Substitutions in a nanobody designed against an ADF-H domain-containing protein

The target is an ADF-H domain-containing protein from Opisthokonta.

Target sequence: MADVSDPSIAEAYLDVRNDKSETNWLLLDYESDRSDKLKLTQTGTGGLKELQEHLDDGKASFAYVRVTFSNDEQSTREKFALVVWIGPDCKVMRRAKVSVHTADVKNVLRVYSIEVAAREKDDLREEPIILRMRKAGGASYDGI

Starting nanobody: EVQLVESGGGLVQAGGSLRLSCVASGIIVSENLLAWYRQPPGNERDWVATIFKENIRYADSVKGRFTVSRDNAKNTLYLQMNSLEPEDTATYYCWDLLDNIWGQGTLVTVSS

Computed backbone of the complex, before any changes:
């Protein structure tokens, strides 16, 4: 079970969801290799491109990102992704816990259009993610 | 709808103790991410403590002096404050973080 009770996590989540805020991503890391406590590592304003630069190949991390894209000349959309990062050098014991810990993270980072299972930084390229977000529609689609 | 109502604030001498209550409706306190924040006069709100399921965290400034608990039968969150200092003087709020619902606050004044 992961500890997600650090208030900075929920505060950053609300900030990223606030369309009047410049903040558009947050990054969560474990406090240490032996801890299941999550902390807010960083937030930013540079979107997916900036977020990918902060992912560490030796770690598992969780991120939440607001992505803005155009539908046409007069409309834009904002959609959110939950990113589950498992770096290629992430330790076996950490990697084994991520799926269970993702459930705990979803209790805080609870509104998103897509979940991105990222194993390489290129998994965060904007074009494929936007394509997935366009196909997902507006609401959490679950068999409608 | 979610409502949070704080009570138990008052005037207390330094070194004293006080227990705050936050009665919730529209949510279940044992299943939700809840926090205590405080706003000292003329300052921004500061985090005090957070509880989610079995996990409780405290700000460094209150560790060892403040304890969060809940009574599920009364759907109530508590903040037990011991060894109070004048710097603890503030309006204390409970917050349902994910629904972004605040209580009205309860004033705690610690005299020297």
């Amino acid at each position: 079970m992961a500890d997600v009770s650090d208030p900075s996590i929920a505060e950053a989540y609300l900030d990223v969801r606030n369309d009047k805020s410049e903040t558009n991503w947050l990054l969560l890391d474990y406090e240490s290799d032996r801890s299941d406590k999550l902390k807010l590592t960083q937030t930013g304003t540079g979107g997916l491109k900036e977020l990918q630069e902060h992912l560490d190949d030796g770690k598992a991390s969780f991120a939440y990102v607001r992505v803005t894209f155009s539908n046409d000349e007069q409309s834009t959309r904002e959609k959110f992704a939950l990113v589950v990062w498992i770096g290629p050098d992430c330790k076996v014991m950490r990697r084994a816990k991520v799926s269970v810990h993702t459930a705990d993270v979803k209790n805080v980072l609870r509104v998103y259009s897509i979940e991105v299972a990222a194993r390489e930084k290129d998994d965060l390229r904007e074009e494929p993610i936007i394509l997935r977000m366009r196909k997902a529609g507006g609401a959490s689609y679950d068999g409608i | 709808e979610v409502q949070l109502v704080e009570s138990g604030g008052g005037l207390v001498q330094a070194g004293g103790s006080l227990r705050l209550s936050c009665v919730a409706s529209g949510i279940i306190v044992s299943e939700n991410l809840l926090a205590w924040y405080r706003q000292p006069p003329g300052n921004e709100r500061d985090w005090v403590a957070t509880i989610f399921k079995e996990n409780i965290r405290y700000a460094d400034s209150v560790k060892g002096r403040f304890t969060v608990s809940r009574d599920n039968a009364k759907n109530t969150l508590y903040l037990q404050m011991n060894s109070l200092e004048p710097e603890d003087t503030a309006t204390y709020y409970c917050w349902d973080l994910l629904d972004n619902i605040w209580g009205q606050g309860t004033l705690v004044t610690v005299s020297s």

All structures and judgements of binding here come from computation, not from experiment.

Variant 1 carries Arg57Ile+Leu97Val (numbered sequentially along the chain). In the starting nanobody, Arg57 of CDR2 forms salt bridges with target Asp3, Asp6 and Glu31 and a hydrogen bond to Ser5, while Leu97 of CDR3 rests against target Pro7 and Ala10. The variant ranks worse and cannot be placed reliably. Isoleucine offers no charge to the acidic cluster, a likely cost, although neither substitution is isolated.

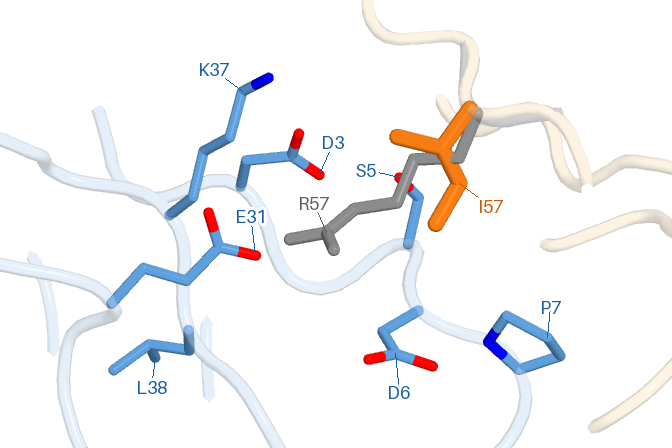
Arg57Ile overlaid on the parent's pose near target Asp3, Asp6 and Glu31, with the old side chain gray, the new one orange and target residues blue. In every panel, a dashed line is a polar contact in that particular model; the discussion ignores those that don't recur across predictions.

Variant 2 is Thr50Pro+Leu97Val+Leu98Thr. Thr50 of CDR2 touches target Ser5, and Leu97 meets target Pro7 and Ala10. Leu98 of CDR3 contacts target Tyr13, Val108 and Arg110, with a backbone hydrogen bond to the last. The combination is predicted to be deleterious, and its binding mode is uncertain. Proline may distort the backbone, and the smaller CDR3 side chains may bury less nonpolar surface.

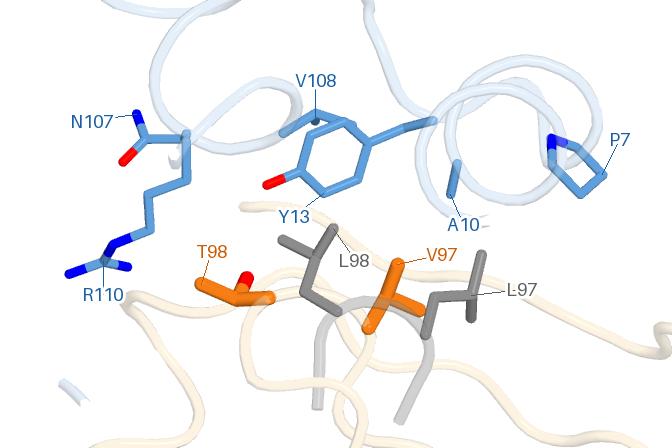
Leu98Thr and Leu97Val with target Pro7, Ala10, Tyr13, Val108 and Arg110.

In variant 3, Leu33His+Asn55Asp replaces a CDR1 leucine that grazes target Ser5, Ala10 and Val108, and a CDR2 asparagine lying against target Asp3. It underperforms in silico, with no dependable placement. Repulsion between the new aspartate and target Asp3 is plausible, though the more polar histidine may also contribute.

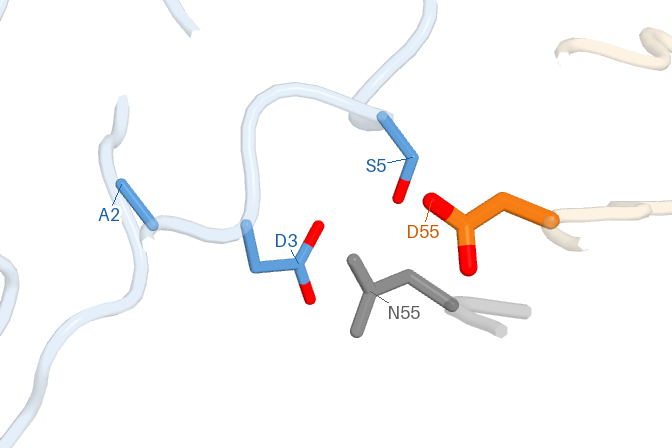
Asn55Asp beside target Ala2, Asp3 and Ser5.

Variant 4 introduces Glu54Arg+Leu97Ala. Glu54 of CDR2 touches target Met1, and Leu97 covers target Pro7 and Ala10. The modelled interface improves, and this variant becomes the parent. Arg54 has no persistent contact, Ala97 only brushes target Ala10 and Leu14, and binder Trp95 gains contact with Ala10. The smaller alanine may let the tryptophan settle, or the charge reversal may suit the acidic surface facing CDR2.

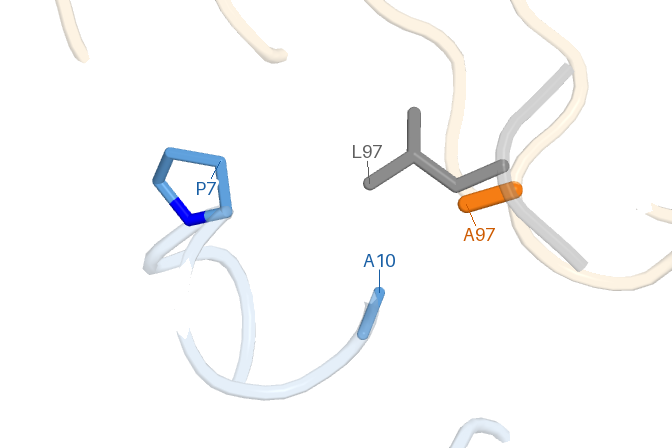
Leu97Ala with target Pro7 and Ala10.

Variant 5, Thr50Val+Phe52Tyr, alters CDR2, where the threonine meets target Ser5 and the phenylalanine meets target Val4 and Asn107. It is a better predicted binder and is carried forward. Val50 now lies against target Pro7, and Tyr52 against target Ser5. Elsewhere, binder Leu33 and framework Tyr37 gain packing against target Ser5 and Glu11, respectively, and binder Asn55 gains a hydrogen bond to target Asp3. A nonpolar valine plausibly suits the proline ring, but the tyrosine may share the credit.

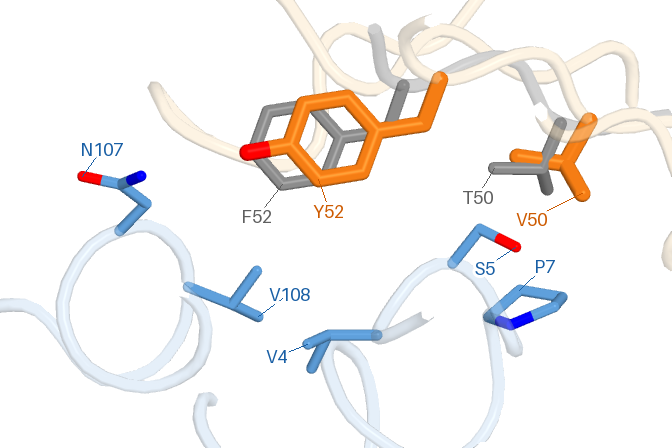
Phe52Tyr and Thr50Val among target Val4, Ser5, Pro7 and Asn107.

Variant 6 combines Ile28Thr+Val50Thr+Ala97Leu. Ile28 of CDR1 has no lasting contact, Val50 sits against target Pro7, and Ala97 skims target Ala10. The variant ranks far worse, and its orientation is unresolved. Returning a hydroxyl to position 50 may weaken the modelled contact with the proline, although the other substitutions cannot be excluded.

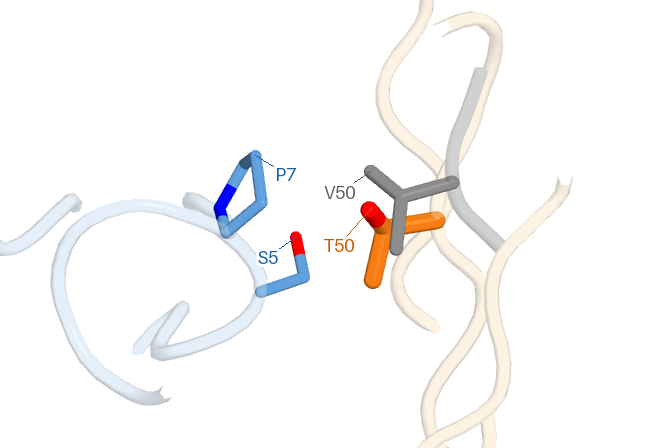
Val50Thr with target Ser5 and Pro7.

Variant 7 is Arg57Thr+Asn100Tyr. The parent's Arg57 pairs with target Asp3 and Asp6 and hydrogen-bonds to Ser5, while Asn100 of CDR3 touches target Leu14. The pair is predicted to be strongly deleterious. No trustworthy complex emerges, but threonine is probably too short and lacks the charge to replace arginine.

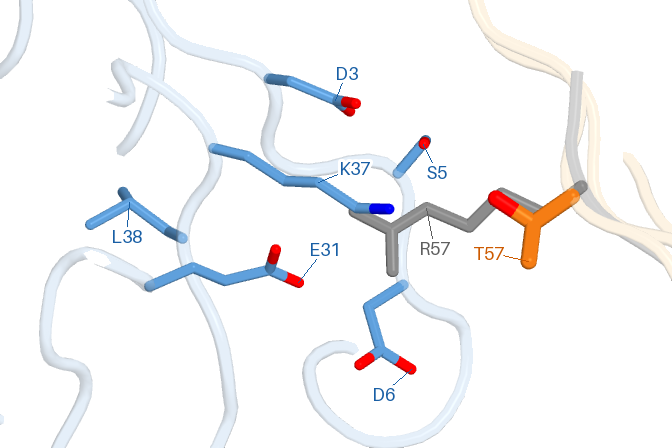
Arg57Thr superposed on the parent's pose, with target Asp3, Ser5 and Asp6.

In variant 8, Arg57Lys+Leu98Phe changes the same salt-bridging arginine and the leucine that contacts target Val108 and Arg110. It underperforms markedly in silico and has no reliable pose. Keeping a positive charge is not enough in this combination: lysine may fail to reproduce arginine's broad hydrogen bonding, or phenylalanine may fit the leucine's site poorly.

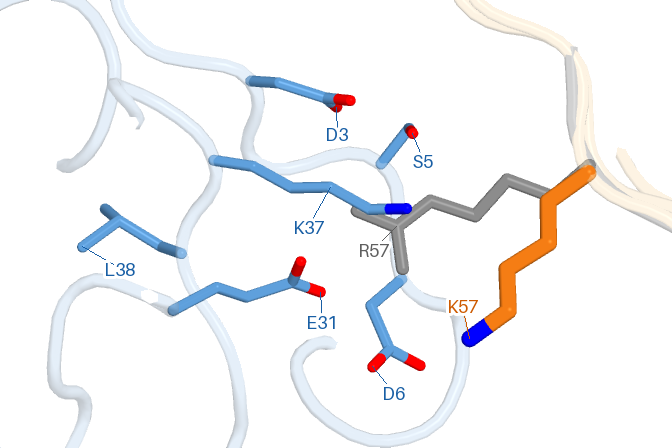
Arg57Lys overlaid on the parent's pose, with target Asp3, Asp6 and Glu31.

Variant 9 carries Leu33Phe+Asn55Gln+Arg57Tyr. Leu33 contacts target Ser5, Asn55 hydrogen-bonds to target Asp3, and Arg57 bridges target Asp3 and Asp6. The result is a much poorer predicted binder whose contacts cannot be assigned. Tyrosine cannot form salt bridges, and the larger residues at 33 and 55 may crowd the target's N-terminal loop.

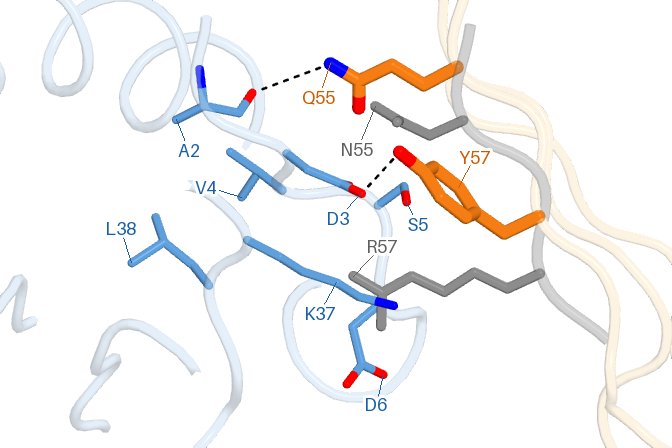
Arg57Tyr and Asn55Gln near target Asp3, Ser5 and Asp6.

Variant 10, Leu33Ile+Arg57Tyr+Asn100Trp, replaces the residues that meet target Ser5, the Asp3 and Asp6 pair, and Leu14, respectively. It ranks far worse, without a settled binding mode. Loss of the arginine is again the simplest interpretation, though branching at 33 or bulk at 100 could add to it.

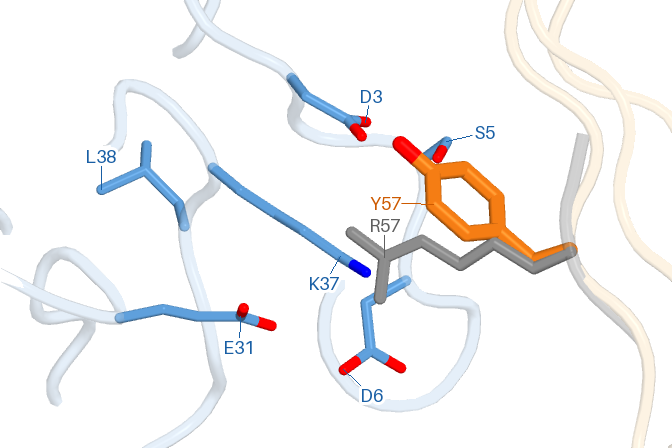
Arg57Tyr placed on the parent's pose, with target Asp3, Asp6 and Glu31.

Variant 11 introduces Asn55Gln+Arg57Asn+Trp95Leu. Asn55 and Arg57 both engage target Asp3, and Trp95 of CDR3 lies across Ala10, Glu11 and Leu14 of a target helix. The set is predicted to be highly deleterious, and the geometry is uncertain. It probably disturbs the polar contacts of CDR2 and the helix packing of CDR3 together.

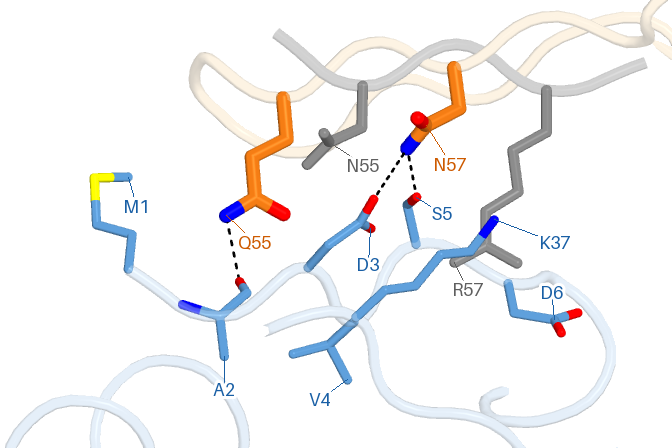
Arg57Asn and Asn55Gln with target Asp3, Ser5 and Asp6.

Variant 12 is Trp95Met+Leu98Tyr, affecting the tryptophan on that helix and the leucine against target Val108 and Arg110. It substantially underperforms the parent in silico and cannot be positioned with confidence. Flexible methionine may cover the helix less well, and tyrosine may be too large at 98.

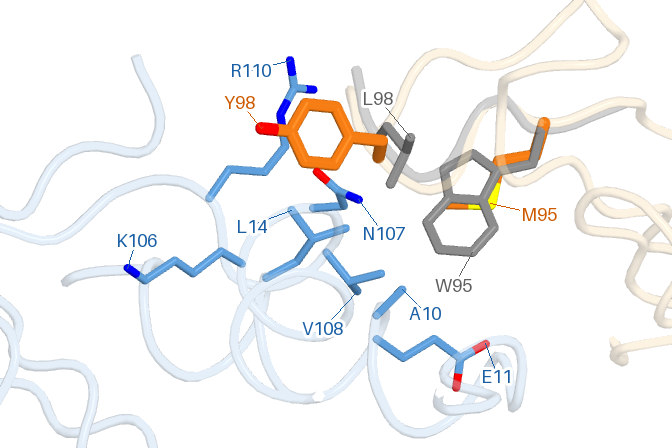
Leu98Tyr and Trp95Met on the parent's pose, with target Glu11, Leu14, Val108 and Arg110.

Variant 13 makes the single substitution Trp95Arg, at the residue covering target Ala10, Glu11 and Leu14. It ranks far worse, with no dependable pose. In this parent, which has alanine at 97 and asparagine at 100, arginine apparently cannot make up for the lost aromatic packing despite the nearby glutamate.

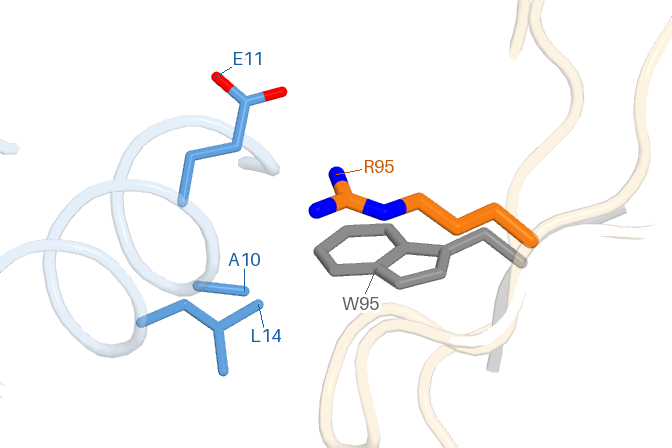
Trp95Arg beside target Ala10, Glu11 and Leu14.

In variant 14, Val50Thr+Asn55His replaces the valine on target Pro7 and the asparagine hydrogen-bonded to target Asp3. The modelled interface deteriorates sharply. Thr50 contacts target Ser5 instead of Pro7, His55 touches target Asp3 without the hydrogen bond, and binder Tyr37 loses its packing against target Glu11. Several gains of variant 5 are thus undone, which probably accounts for the decline.

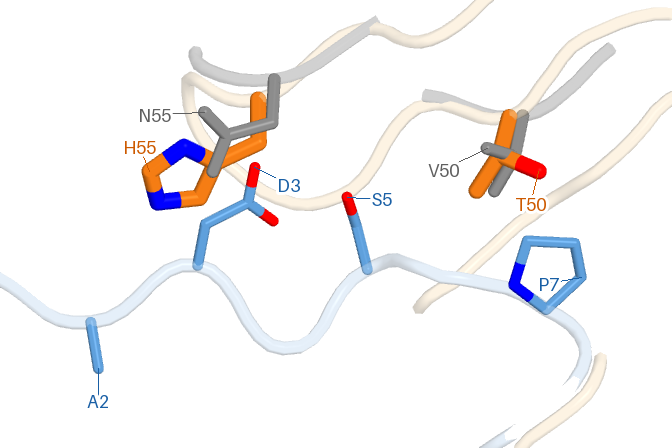
Asn55His and Val50Thr with target Asp3, Ser5 and Pro7.

Variant 15 combines Trp95Arg+Ala97Leu+Asn100Asp in CDR3. Trp95 spans target Ala10, Glu11 and Leu14, Ala97 grazes target Ala10, and Asn100 touches target Leu14. The combination is predicted to be strongly beneficial and becomes the parent. Arg95 forms a salt bridge with target Glu11, Leu97 covers target Pro7 and Ala10, Asp100 stays against target Leu14, and binder Tyr52 gains contact with target Val4. Because Trp95Arg alone ranks far worse, its value evidently depends on its neighbours. Leucine may supply the nonpolar packing lost with tryptophan, while aspartate may balance the added charge; these contributions are not separated.

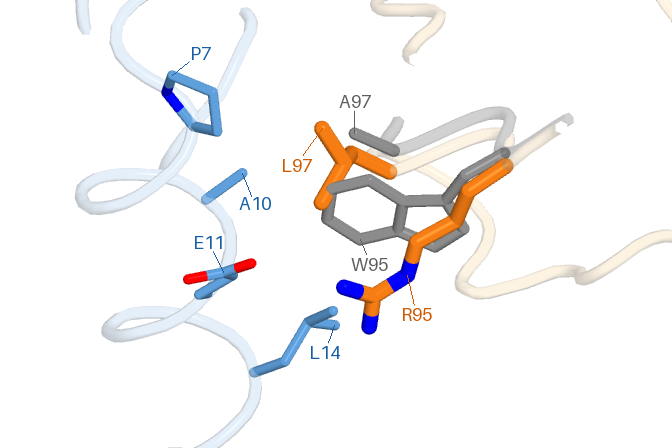
Trp95Arg and Ala97Leu with target Pro7, Ala10, Glu11 and Leu14.

Variant 16, Asn32Arg, changes a CDR1 residue with no persistent target contact. It outperforms the parent in silico and replaces it. Arg32 lies close to target Arg110, a pairing of like charges that would ordinarily be unfavorable, so the contacts do not explain the gain.

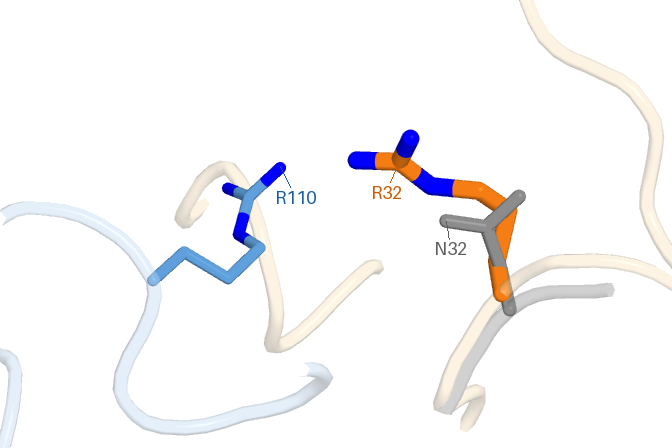
Asn32Arg near target Arg110.

Variant 17 carries Asn55Asp+Leu97Asn+Asp100Tyr. Asn55 hydrogen-bonds to target Asp3, Leu97 rests on target Pro7 and Ala10, and Asp100 meets target Leu14. It is a far poorer predicted binder, with unresolved contacts. Possible causes include an acid facing Asp3, a polar amide on a nonpolar patch, and lost charge balance in CDR3.

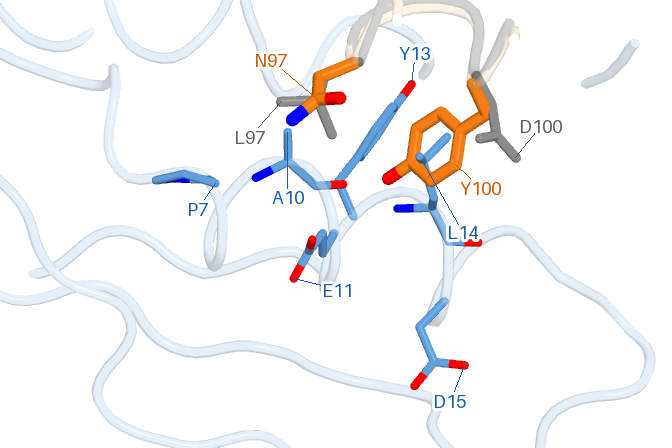
Asp100Tyr and Leu97Asn on the parent's pose, with target Pro7, Ala10 and Leu14.

Variant 18 is Leu33Ile+Asn55His, changing the leucine against target Ser5 and the asparagine bonded to target Asp3. The modelled interface deteriorates greatly. Ile33 contacts target Val108 instead, and His55 touches target Asp3 and Ser5 without a hydrogen bond. Binder Val50 and Tyr52 lose their contacts with target Pro7 and Val4, and binder Arg57 loses a salt bridge to target Glu31. Either substitution may shift CDR2, although the same hydrogen bond also disappears with histidine in variant 14.

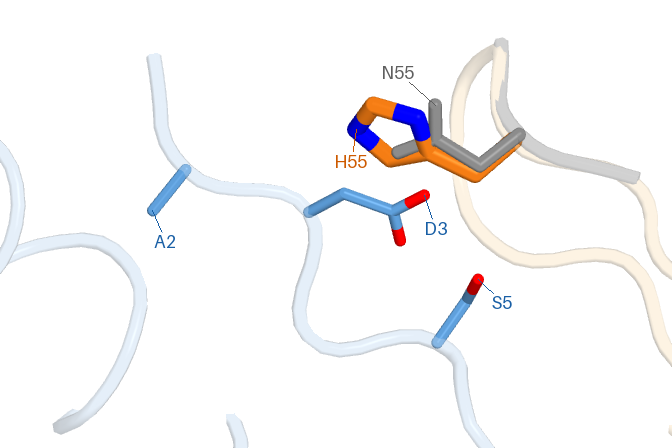
Asn55His with target Ala2, Asp3 and Ser5.

The best design is variant 16, which ranks far better than the starting nanobody and has a confidently predicted interface. It carries Asn32Arg+Thr50Val+Phe52Tyr+Glu54Arg+Trp95Arg+Asn100Asp, with position 97 back to leucine.

Final sequence: EVQLVESGGGLVQAGGSLRLSCVASGIIVSERLLAWYRQPPGNERDWVAVIYKRNIRYADSVKGRFTVSRDNAKNTLYLQMNSLEPEDTATYYCRDLLDDIWGQGTLVTVSS

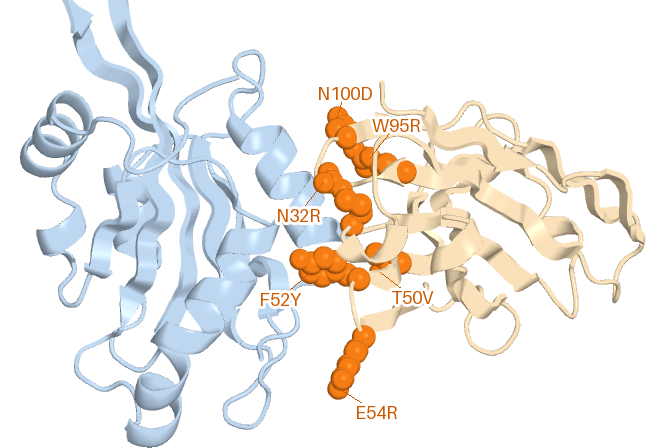
The final complex, with the target pale blue, the nanobody pale orange and side chains that differ from the start as orange spheres.

The predictions favor a binder that meets the target's acidic residues with specific polar side chains: Arg57 against target Asp3, Ser5, Asp6 and Glu31, the small neutral amide of Asn55 against target Asp3, and Tyr37 and Arg95 against target Glu11. Arg95 is favored only in the company of Leu97 and Asp100. Nonpolar packing comes from binder Trp47, Val50 and Leu97 around target Pro7, Tyr52 on target Val4, Leu33 on target Ser5 and Leu98 on target Val108, while binder Asp99 pairs with target Arg110. Binder Arg32 is also preferred, for unclear reasons.

The predictions disfavor replacing binder Arg57, Asn55, Leu33 or Leu98, returning threonine to position 50, or making position 97 polar, although all of that evidence comes from combined substitutions. They also disfavor exchanging Trp95 for arginine without the accompanying changes in CDR3.